Q: The target is an ABM domain-containing protein from Marispirochaeta aestuarii: MIELQIFLEVLPGKEEKLKITFRDIFVPAVSIQQGFISVHLLKYGNAMRCYQIQLRFETEQMRLAWVASDEHQDSFPRLAELCSSVSWQGFELVN

The starting nanobody is: EVQLVESGGGLVQPGGSLRLSCAASGRTFSVNYMAWFRQAPGQEREFVAGINSIMNFILYADSVRGRFTNSRDNSKNTLYLQMNSLRAEDTAVYYCAARRRSNTVKVRDPDAFDYWGQGTLVTVSS

Predicted starting complex, target first:
Amino acid sequence: MIELQIFLEVLPGKEEKLKITFRDIFVPAVSIQQGFISVHLLKYGNAMRCYQIQLRFETEQMRLAWVASDEHQDSFPRLAELCSSVSWQGFELVN
Amino acid sequence: EVQLVESGGGLVQPGGSLRLSCAASGRTFSVNYMAWFRQAPGQEREFVAGINSIMNFILYADSVRGRFTNSRDNSKNTLYLQMNSLRAEDTAVYYCAARRRSNTVKVRDPDAFDYWGQGTLVTVSS
Repeated sequence: MIELQIFLEVLPGKEEKLKITFRDIFVPAVSIQQGFISVHLLKYGNAMRCYQIQLRFETEQMRLAWVASDEHQDSFPRLAELCSSVSWQGFELVN
Repeated sequence: EVQLVESGGGLVQPGGSLRLSCAASGRTFSVNYMAWFRQAPGQEREFVAGINSIMNFILYADSVRGRFTNSRDNSKNTLYLQMNSLRAEDTAVYYCAARRRSNTVKVRDPDAFDYWGQGTLVTVSS
């Protein structure tokens, strides 16, 4: 089981559109993927316009298939275009 | 070291099309984000379109969405910008830019890019 954390710094005035886009476009696109486990959008309590997506897949190979998919290309750019900065880090879940 | 060379600029009528090319050479495996910027006289450079190869996404500025198509030919290390339905406000010098491999993309900030081409002029006039 793996987790990808995606850090988003959102452009001024775009936070509401980011939340709607996550709910209505990104979540439906990723939730149908093979190996999908969970996705959440978090807002930082101590930083303006900073958000994190936490995304879990069964395997890294299944996550890479999502990244290569048409559903990813039709959804993630709509979040990224609302941002000044996008960064990411991958984790393996350990017991 | 990465070198970028743009081509395909020229004079075109409003409503017309052009295709720009950016040939990349050198250590091209060391970059993961490539973008087009443009600069009109007396203006700051503005983001046009970008491609990230790690997260596999393509971005567009709102002003060009639906008219421009950004694409990449990995076998030729070449970035393309297909520009359709051109308007007078698209007149600018167009630059290809690249960022070293990183887990962070500042998607619109020209200061975040490490490599730049010399530019190709696009003029849209009746």

A: The structures and outcomes discussed here are all predictions, untested by experiment.

Q: What does Leu59Phe in the binder's CDR2 do?

A: It is predicted to bind worse. Leu59 rests against the target's helical Pro77, Ala80 and Glu81. A rigid ring may fit poorly there, but the candidate has no reliable pose to show it.

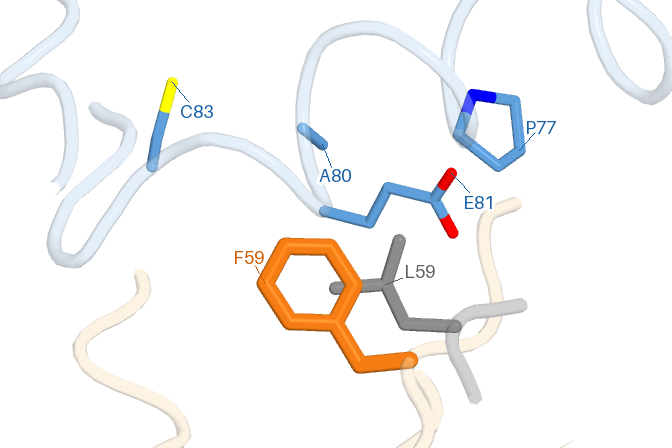
Leu59Phe, with the old side chain gray, the new one orange, and target Pro77, Ala80 and Glu81 blue. Here and below, any dashes link polar atoms that lie close in one sampled model; some don't hold up in repeat predictions, and the text doesn't count them.

Q: And Ile54Thr/Asn56Thr/Leu59Tyr, all in CDR2?

A: This ranks lower than the start, which remains the reference. The original residues touch target Trp88, Val67 and the Pro77 helix, respectively. The new binding mode is uncertain, and no single change can be blamed.

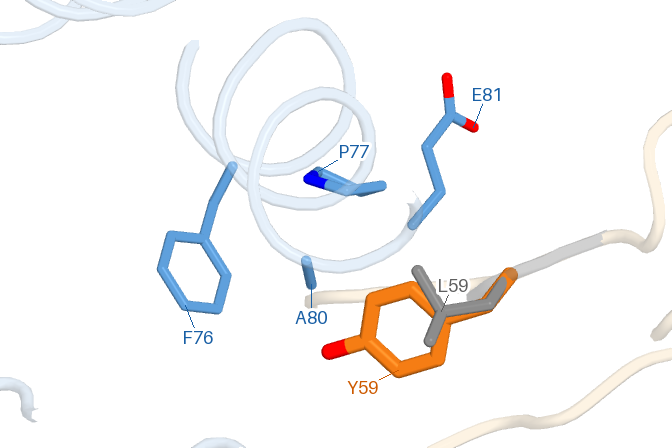
Leu59Tyr laid onto the earlier pose, beside target Phe76, Pro77, Ala80 and Glu81.

Q: What about Asn56Tyr alone?

A: It is computed to be unfavorable. Asn56 hydrogen-bonds to the backbone of target Val67, a job a bulky ring probably cannot do, though the candidate cannot be placed reliably.

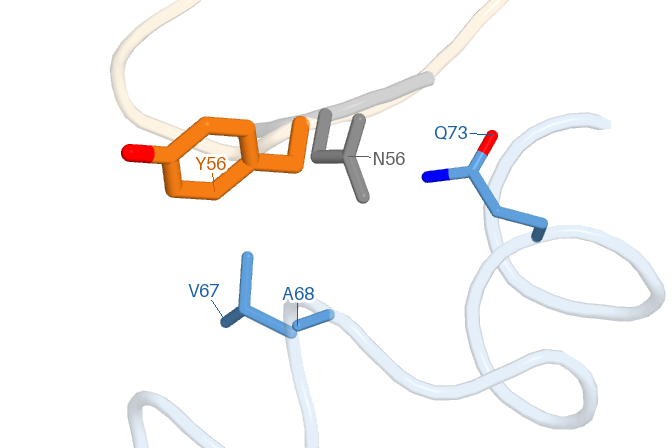
Asn56Tyr near target Val67, Ala68 and Gln73.

Q: How does Asn52Leu/Met55Tyr/Asn103His fare, spanning CDR2 and CDR3?

A: It is expected to be a weaker binder. All three original residues meet target Trp88: Asn52 grazes it, Met55 lies against it and Phe76, and Asn103 bonds to its backbone. Without a trustworthy pose, the cause stays open.

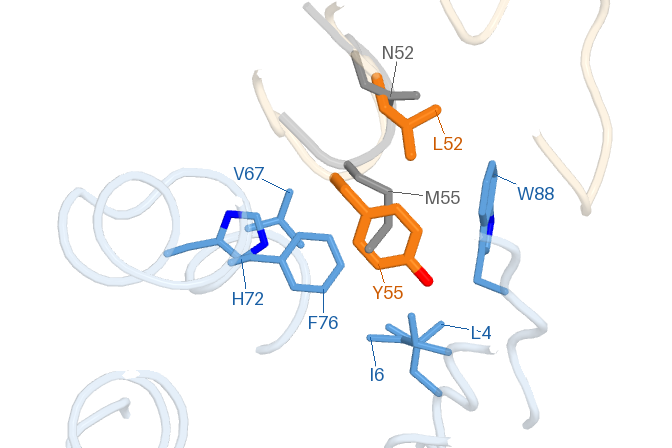
Met55Tyr and Asn52Leu among target Leu4, Ile6, Phe76 and Trp88.

Q: And Ile54Glu/Ile58Ala/Lys106Tyr, in the same two loops?

A: It is predicted to bind far better and becomes the reference. Lys106 only skimmed the target, whereas Tyr106 sits against its Ala80 and Val86 and pairs with the Val86 backbone. Position 54 gives up packing on target Trp88, and neither Glu54 nor Ala58 has a steady contact. The tyrosine plausibly helps by covering nonpolar surface, but its effect is not isolated.

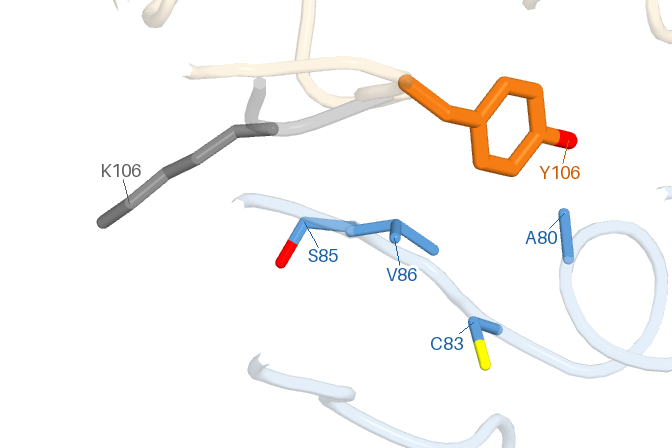
Lys106Tyr, with the old binder laid onto the new pose, near target Ala80, Ser85 and Val86.

Q: What comes of Tyr106Trp/Arg108Gln in CDR3?

A: It ranks far lower. Trp106 keeps the tyrosine's contacts and adds hydrogen bonds to the target backbone at Ala80 and Cys83. However, Gln108 loses arginine's packing and backbone pairing with target Ser84, which may outweigh those gains.

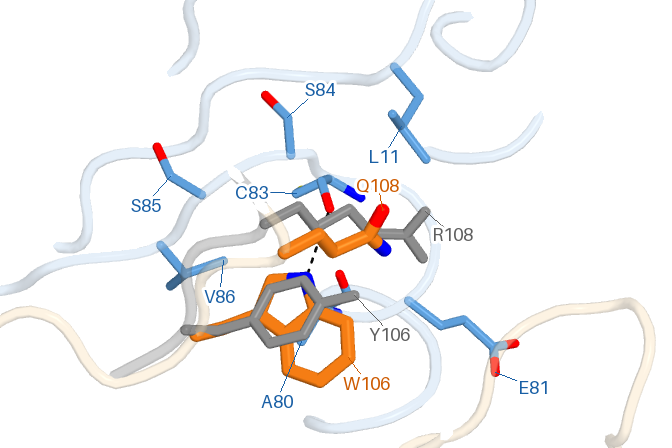
Tyr106Trp/Arg108Gln beside target Ala80, Cys83, Ser84 and Val86.

Q: What about Val107Leu, between those positions?

A: It is expected to enhance affinity and is carried forward. Valine leaned on target Ser85, while leucine reaches Cys83 and Ser84 and pairs with the Ser84 backbone. The longer nonpolar side chain seems to seat the loop better. In CDR2, Glu54 and Met55 also gain contact with target Trp88, although some packing is lost elsewhere.

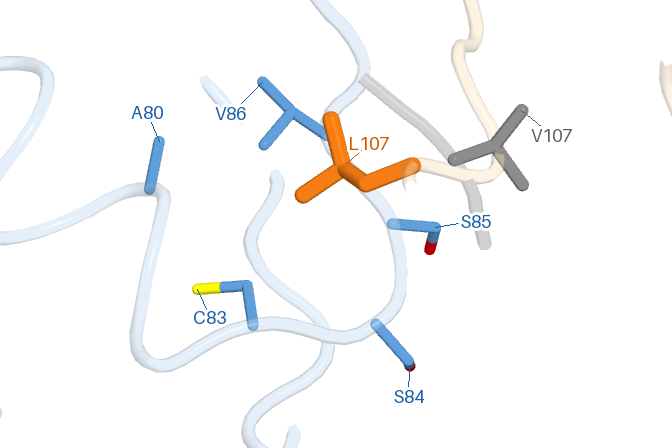
Val107Leu with target Cys83, Ser84 and Ser85.

Q: And Phe57Val in CDR2?

A: It is computed to be strongly unfavorable. The ring covered target Phe76, Pro77 and Ala80, but valine reaches only Pro77. The binder's Glu54 and Asn56 also lose their hydrogen bonds, suggesting that the ring helps position the whole loop.

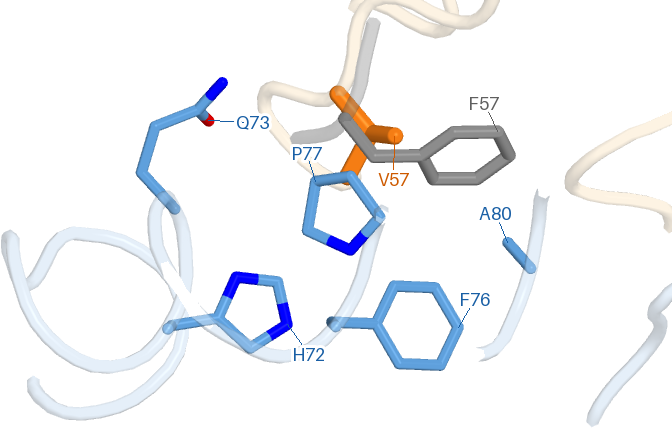
Phe57Val facing target Phe76, Pro77 and Ala80.

Q: How does Ser102Asp/Thr104Arg/Asp111Gly in CDR3 compare?

A: It is predicted to bind worse. Thr104 contacted target Ser87, and Arg104 extends to Phe7 and Ser85 and forms a salt bridge with Glu9. Meanwhile, binder Asn103 loses its hold on target Trp88. Asp102 and Gly111 make no steady contact, so any harm from them may come through loop shape or charge.

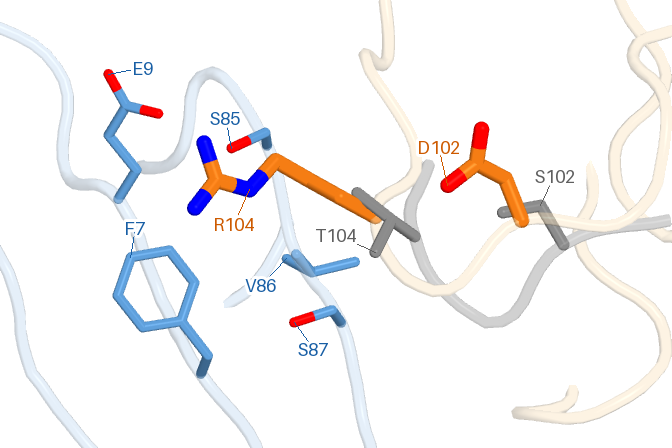
Thr104Arg and Ser102Asp with target Phe7, Glu9 and Ser87.

Q: What about Asn52Ala/Asn56Ile/Arg108Asn?

A: It is expected to reduce affinity sharply. In the reference, Asn56 bonds to the target backbone at Val67, and Arg108 at Glu81 and Cys83. Isoleucine's side chain cannot hydrogen-bond and asparagine lacks arginine's reach, but no dependable pose confirms either explanation.

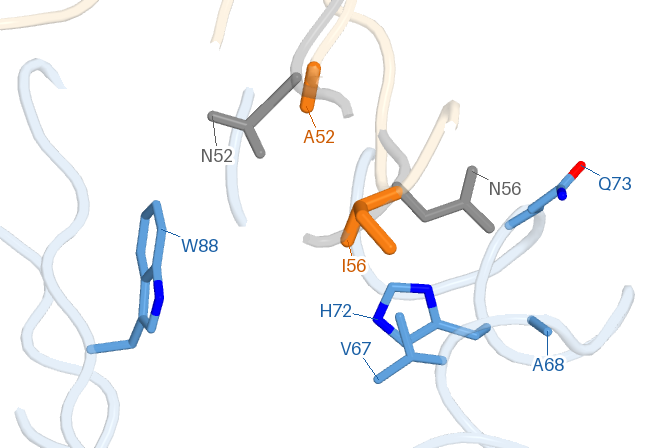
Asn56Ile and Asn52Ala laid onto the earlier pose, near target Val67, Gln73 and Trp88.

Q: And Ala58Tyr/Asn103His?

A: This candidate ranks far lower. His103 preserves asparagine's interactions with target Trp88, and Tyr58 bonds to the backbone of target Gln73, where alanine only brushed Pro77. The contacts do not explain the drop.

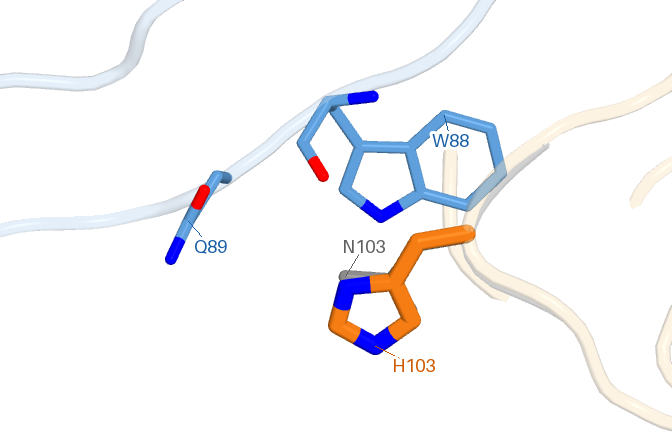
Asn103His beside target Trp88 and Gln89.

Q: What does Asn56Ser do?

A: It is expected to be a much weaker binder, and its pose is uncertain. Serine is polar but shorter, so it may fail to reach the target's Val67 backbone. Polarity alone seems insufficient here.

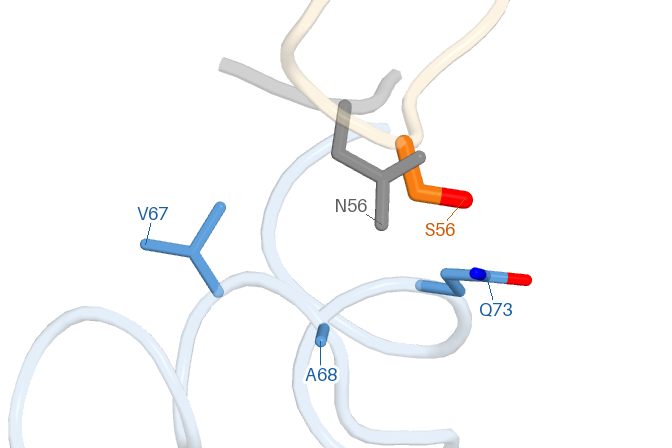
Asn56Ser laid onto the earlier pose, with target Val67, Ala68 and Gln73.

Q: How about Phe57Ser/Tyr106Ser?

A: It is predicted to bind far worse. Phe57 covered the target helix around Phe76, and Tyr106 lay against target Ser85. Two small polar residues probably bury much less surface, though no reliable complex emerges.

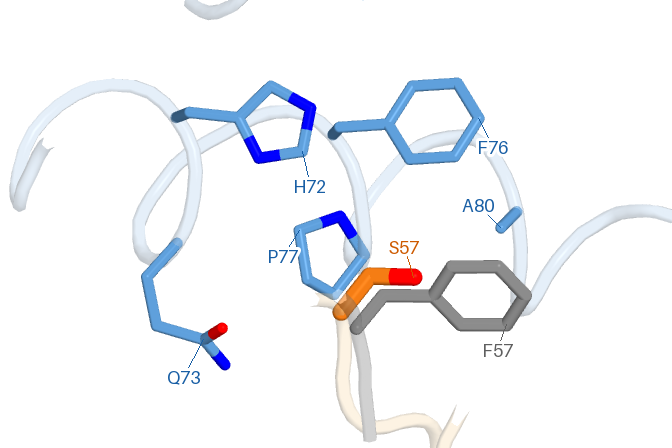
Phe57Ser near target Phe76, Pro77 and Ala80.

Q: And Asn52Phe/Leu107Thr?

A: The pair is computed to be highly unfavorable. Phe52 finds no steady partner, where asparagine grazed target Trp88. Thr107 loses leucine's packing on target Cys83 and Ser84, along with the backbone pairing. A short polar residue may suit that site poorly, but either change could be responsible.

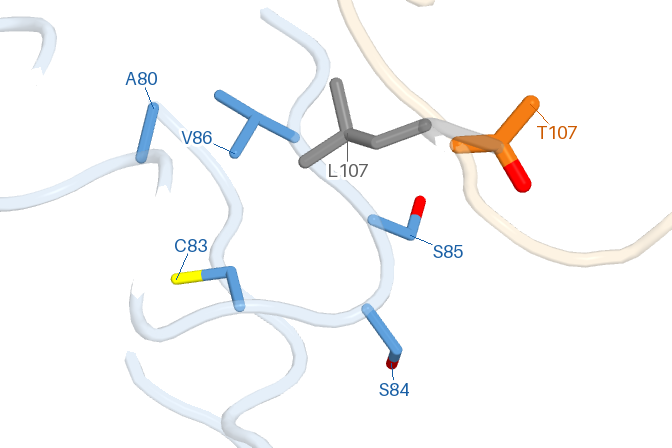
Leu107Thr alongside target Cys83, Ser84 and Ser85.

Q: What about Arg99Gln/Thr104Arg in CDR3?

A: It is expected to be a stronger binder and becomes the reference. Arg104 trades threonine's hydrogen bond to target Ser87 for a salt bridge with Glu9 and packing across Phe7, Ser85 and Ser87. Binder Met55 also gains target Leu4 and Ile6, while position 99 has no steady contact before or after. Thr104Arg appeared in a lower-ranked candidate too, so the accompanying changes evidently matter.

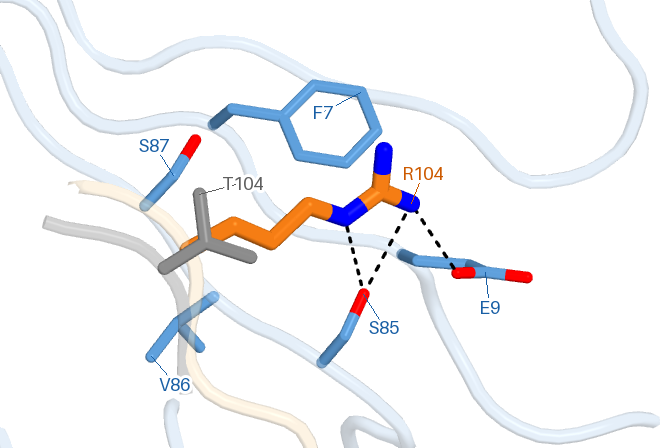
Thr104Arg with target Phe7, Glu9, Ser85 and Ser87.

Q: How does Asn56Lys/Ala58Phe fare?

A: It ranks lower. Lys56 still touches target Val67 and gains a hydrogen bond with Gln73, but the bond to the Val67 backbone is gone, a plausible cost. Phe58, like alanine, hardly meets the target.

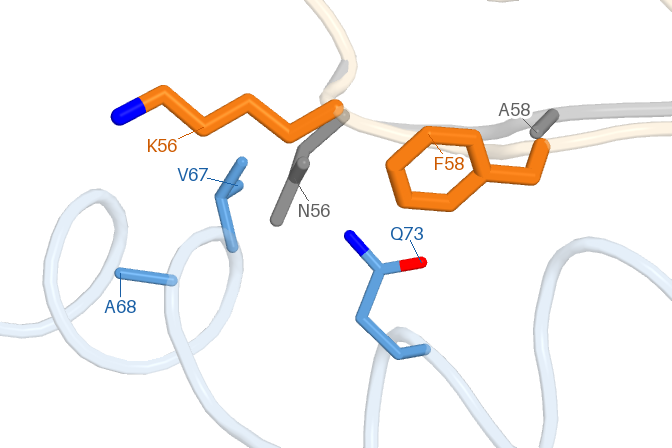
Asn56Lys/Ala58Phe near target Val67, Ala68 and Gln73.

Q: And Phe57Tyr/Leu59Met/Asn103Gly?

A: This is expected to reduce affinity greatly. Tyr57 retains target Phe76, but Met59 keeps only Glu81 of leucine's helical patch, and binder Met55 leaves target Leu4 and Ile6. Position 103 stays at the fringe, where glycine might loosen the loop. These effects cannot be separated.

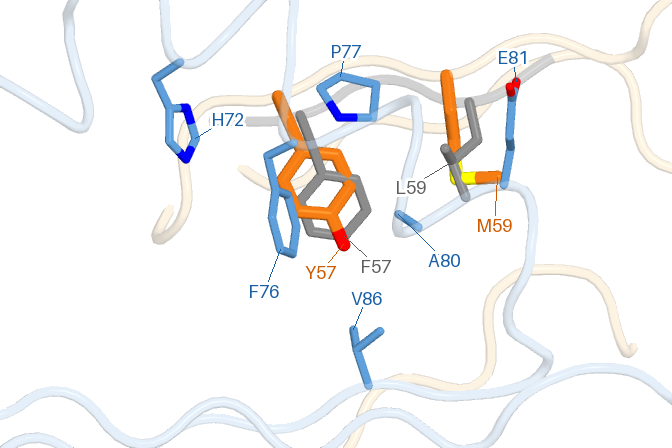
Phe57Tyr and Leu59Met with target Phe76, Pro77, Ala80 and Glu81.

Q: What comes of Phe57Arg/Arg104Lys/Arg108Tyr?

A: It is predicted to bind worse. Arg57 leaves target Phe76 for Gln73 and a salt bridge with Asp74. Lys104 loses target Phe7 and Glu9, while Tyr108 gains target Leu11 but drops the Cys83 hydrogen bond. The new interactions apparently fail to repay the losses.

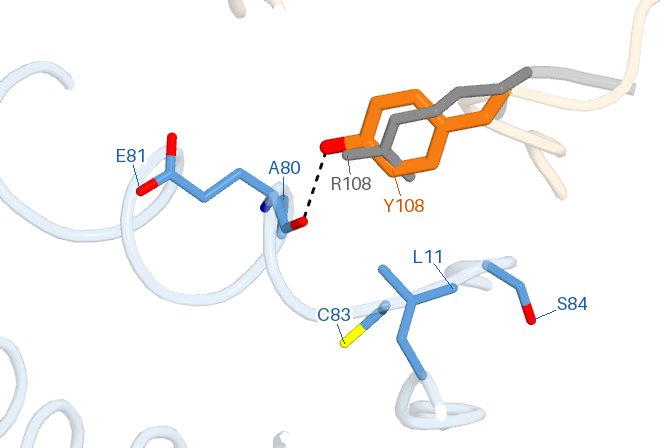
Arg108Tyr among target Leu11, Glu81 and Cys83.

Q: What about Tyr106Leu/Leu107Ser?

A: It ranks far lower. Position 106 moves from target Ser85 to Trp88 and the Val86 backbone. Ser107 merely brushes target Ser84, giving up leucine's packing and backbone pairing. This echoes the threonine candidate, although neither isolates position 107.

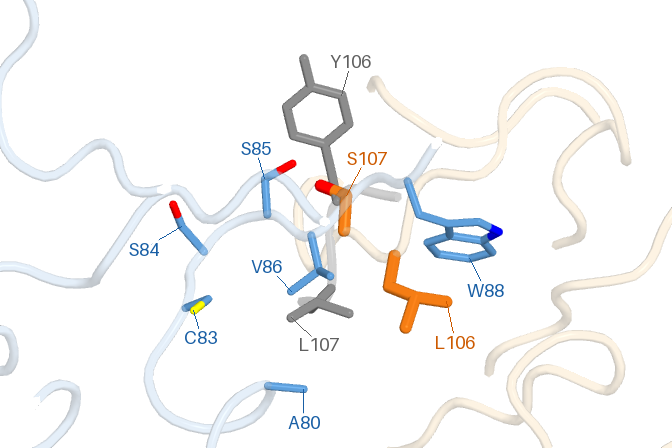
Tyr106Leu/Leu107Ser beside target Cys83, Ser84, Val86 and Trp88.

Q: Which design ranks highest overall?

A: The one carrying Ile54Glu/Ile58Ala/Arg99Gln/Thr104Arg/Lys106Tyr/Val107Leu. It is predicted to bind far better than the start, with a confidently modelled interface: EVQLVESGGGLVQPGGSLRLSCAASGRTFSVNYMAWFRQAPGQEREFVAGINSEMNFALYADSVRGRFTNSRDNSKNTLYLQMNSLRAEDTAVYYCAAQRRSNRVYLRDPDAFDYWGQGTLVTVSS

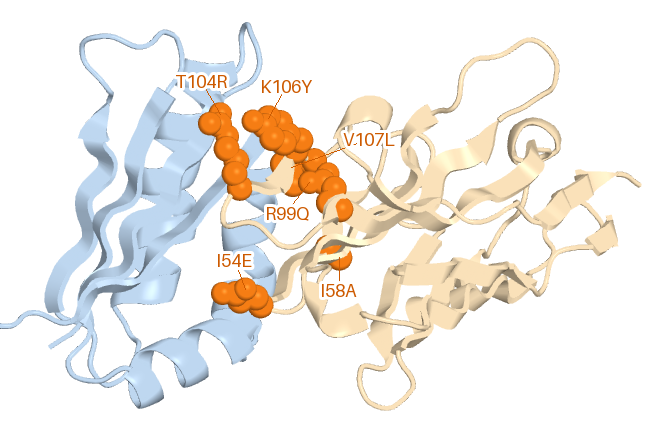
The final complex, with the target pale blue, the binder pale orange and side chains that differ from the start as orange spheres.

Q: What does this target want from a binder?

A: Along the target's Ser84 to Trp88 strand, the predictions favor CDR3 backbone pairing through Val105 and Leu107, with the longer nonpolar leucine preferred at 107. They also favor designs with Tyr106, Arg104 reaching target Glu9, and Arg108 bonding to the target backbone, although those three positions vary only in combinations.

On the target's helices, they favor a hydrophobic ring at binder position 57 against Phe76, leucine at 59 against Pro77 and Ala80, and asparagine's amide at 56 for the Val67 backbone. The binder's Met55 covers a nonpolar patch of target Leu4, Ile6, Phe76 and Trp88, its Glu54 hydrogen-bonds to that tryptophan, and its framework Arg65 pairs with target Glu81.

The predictions argue against replacing binder Asn56, shrinking Phe57, putting a ring at 59 and, less directly, placing small polar residues at 107. An added hydrogen bond or salt bridge is no guarantee of a higher rank, especially when existing contacts are lost.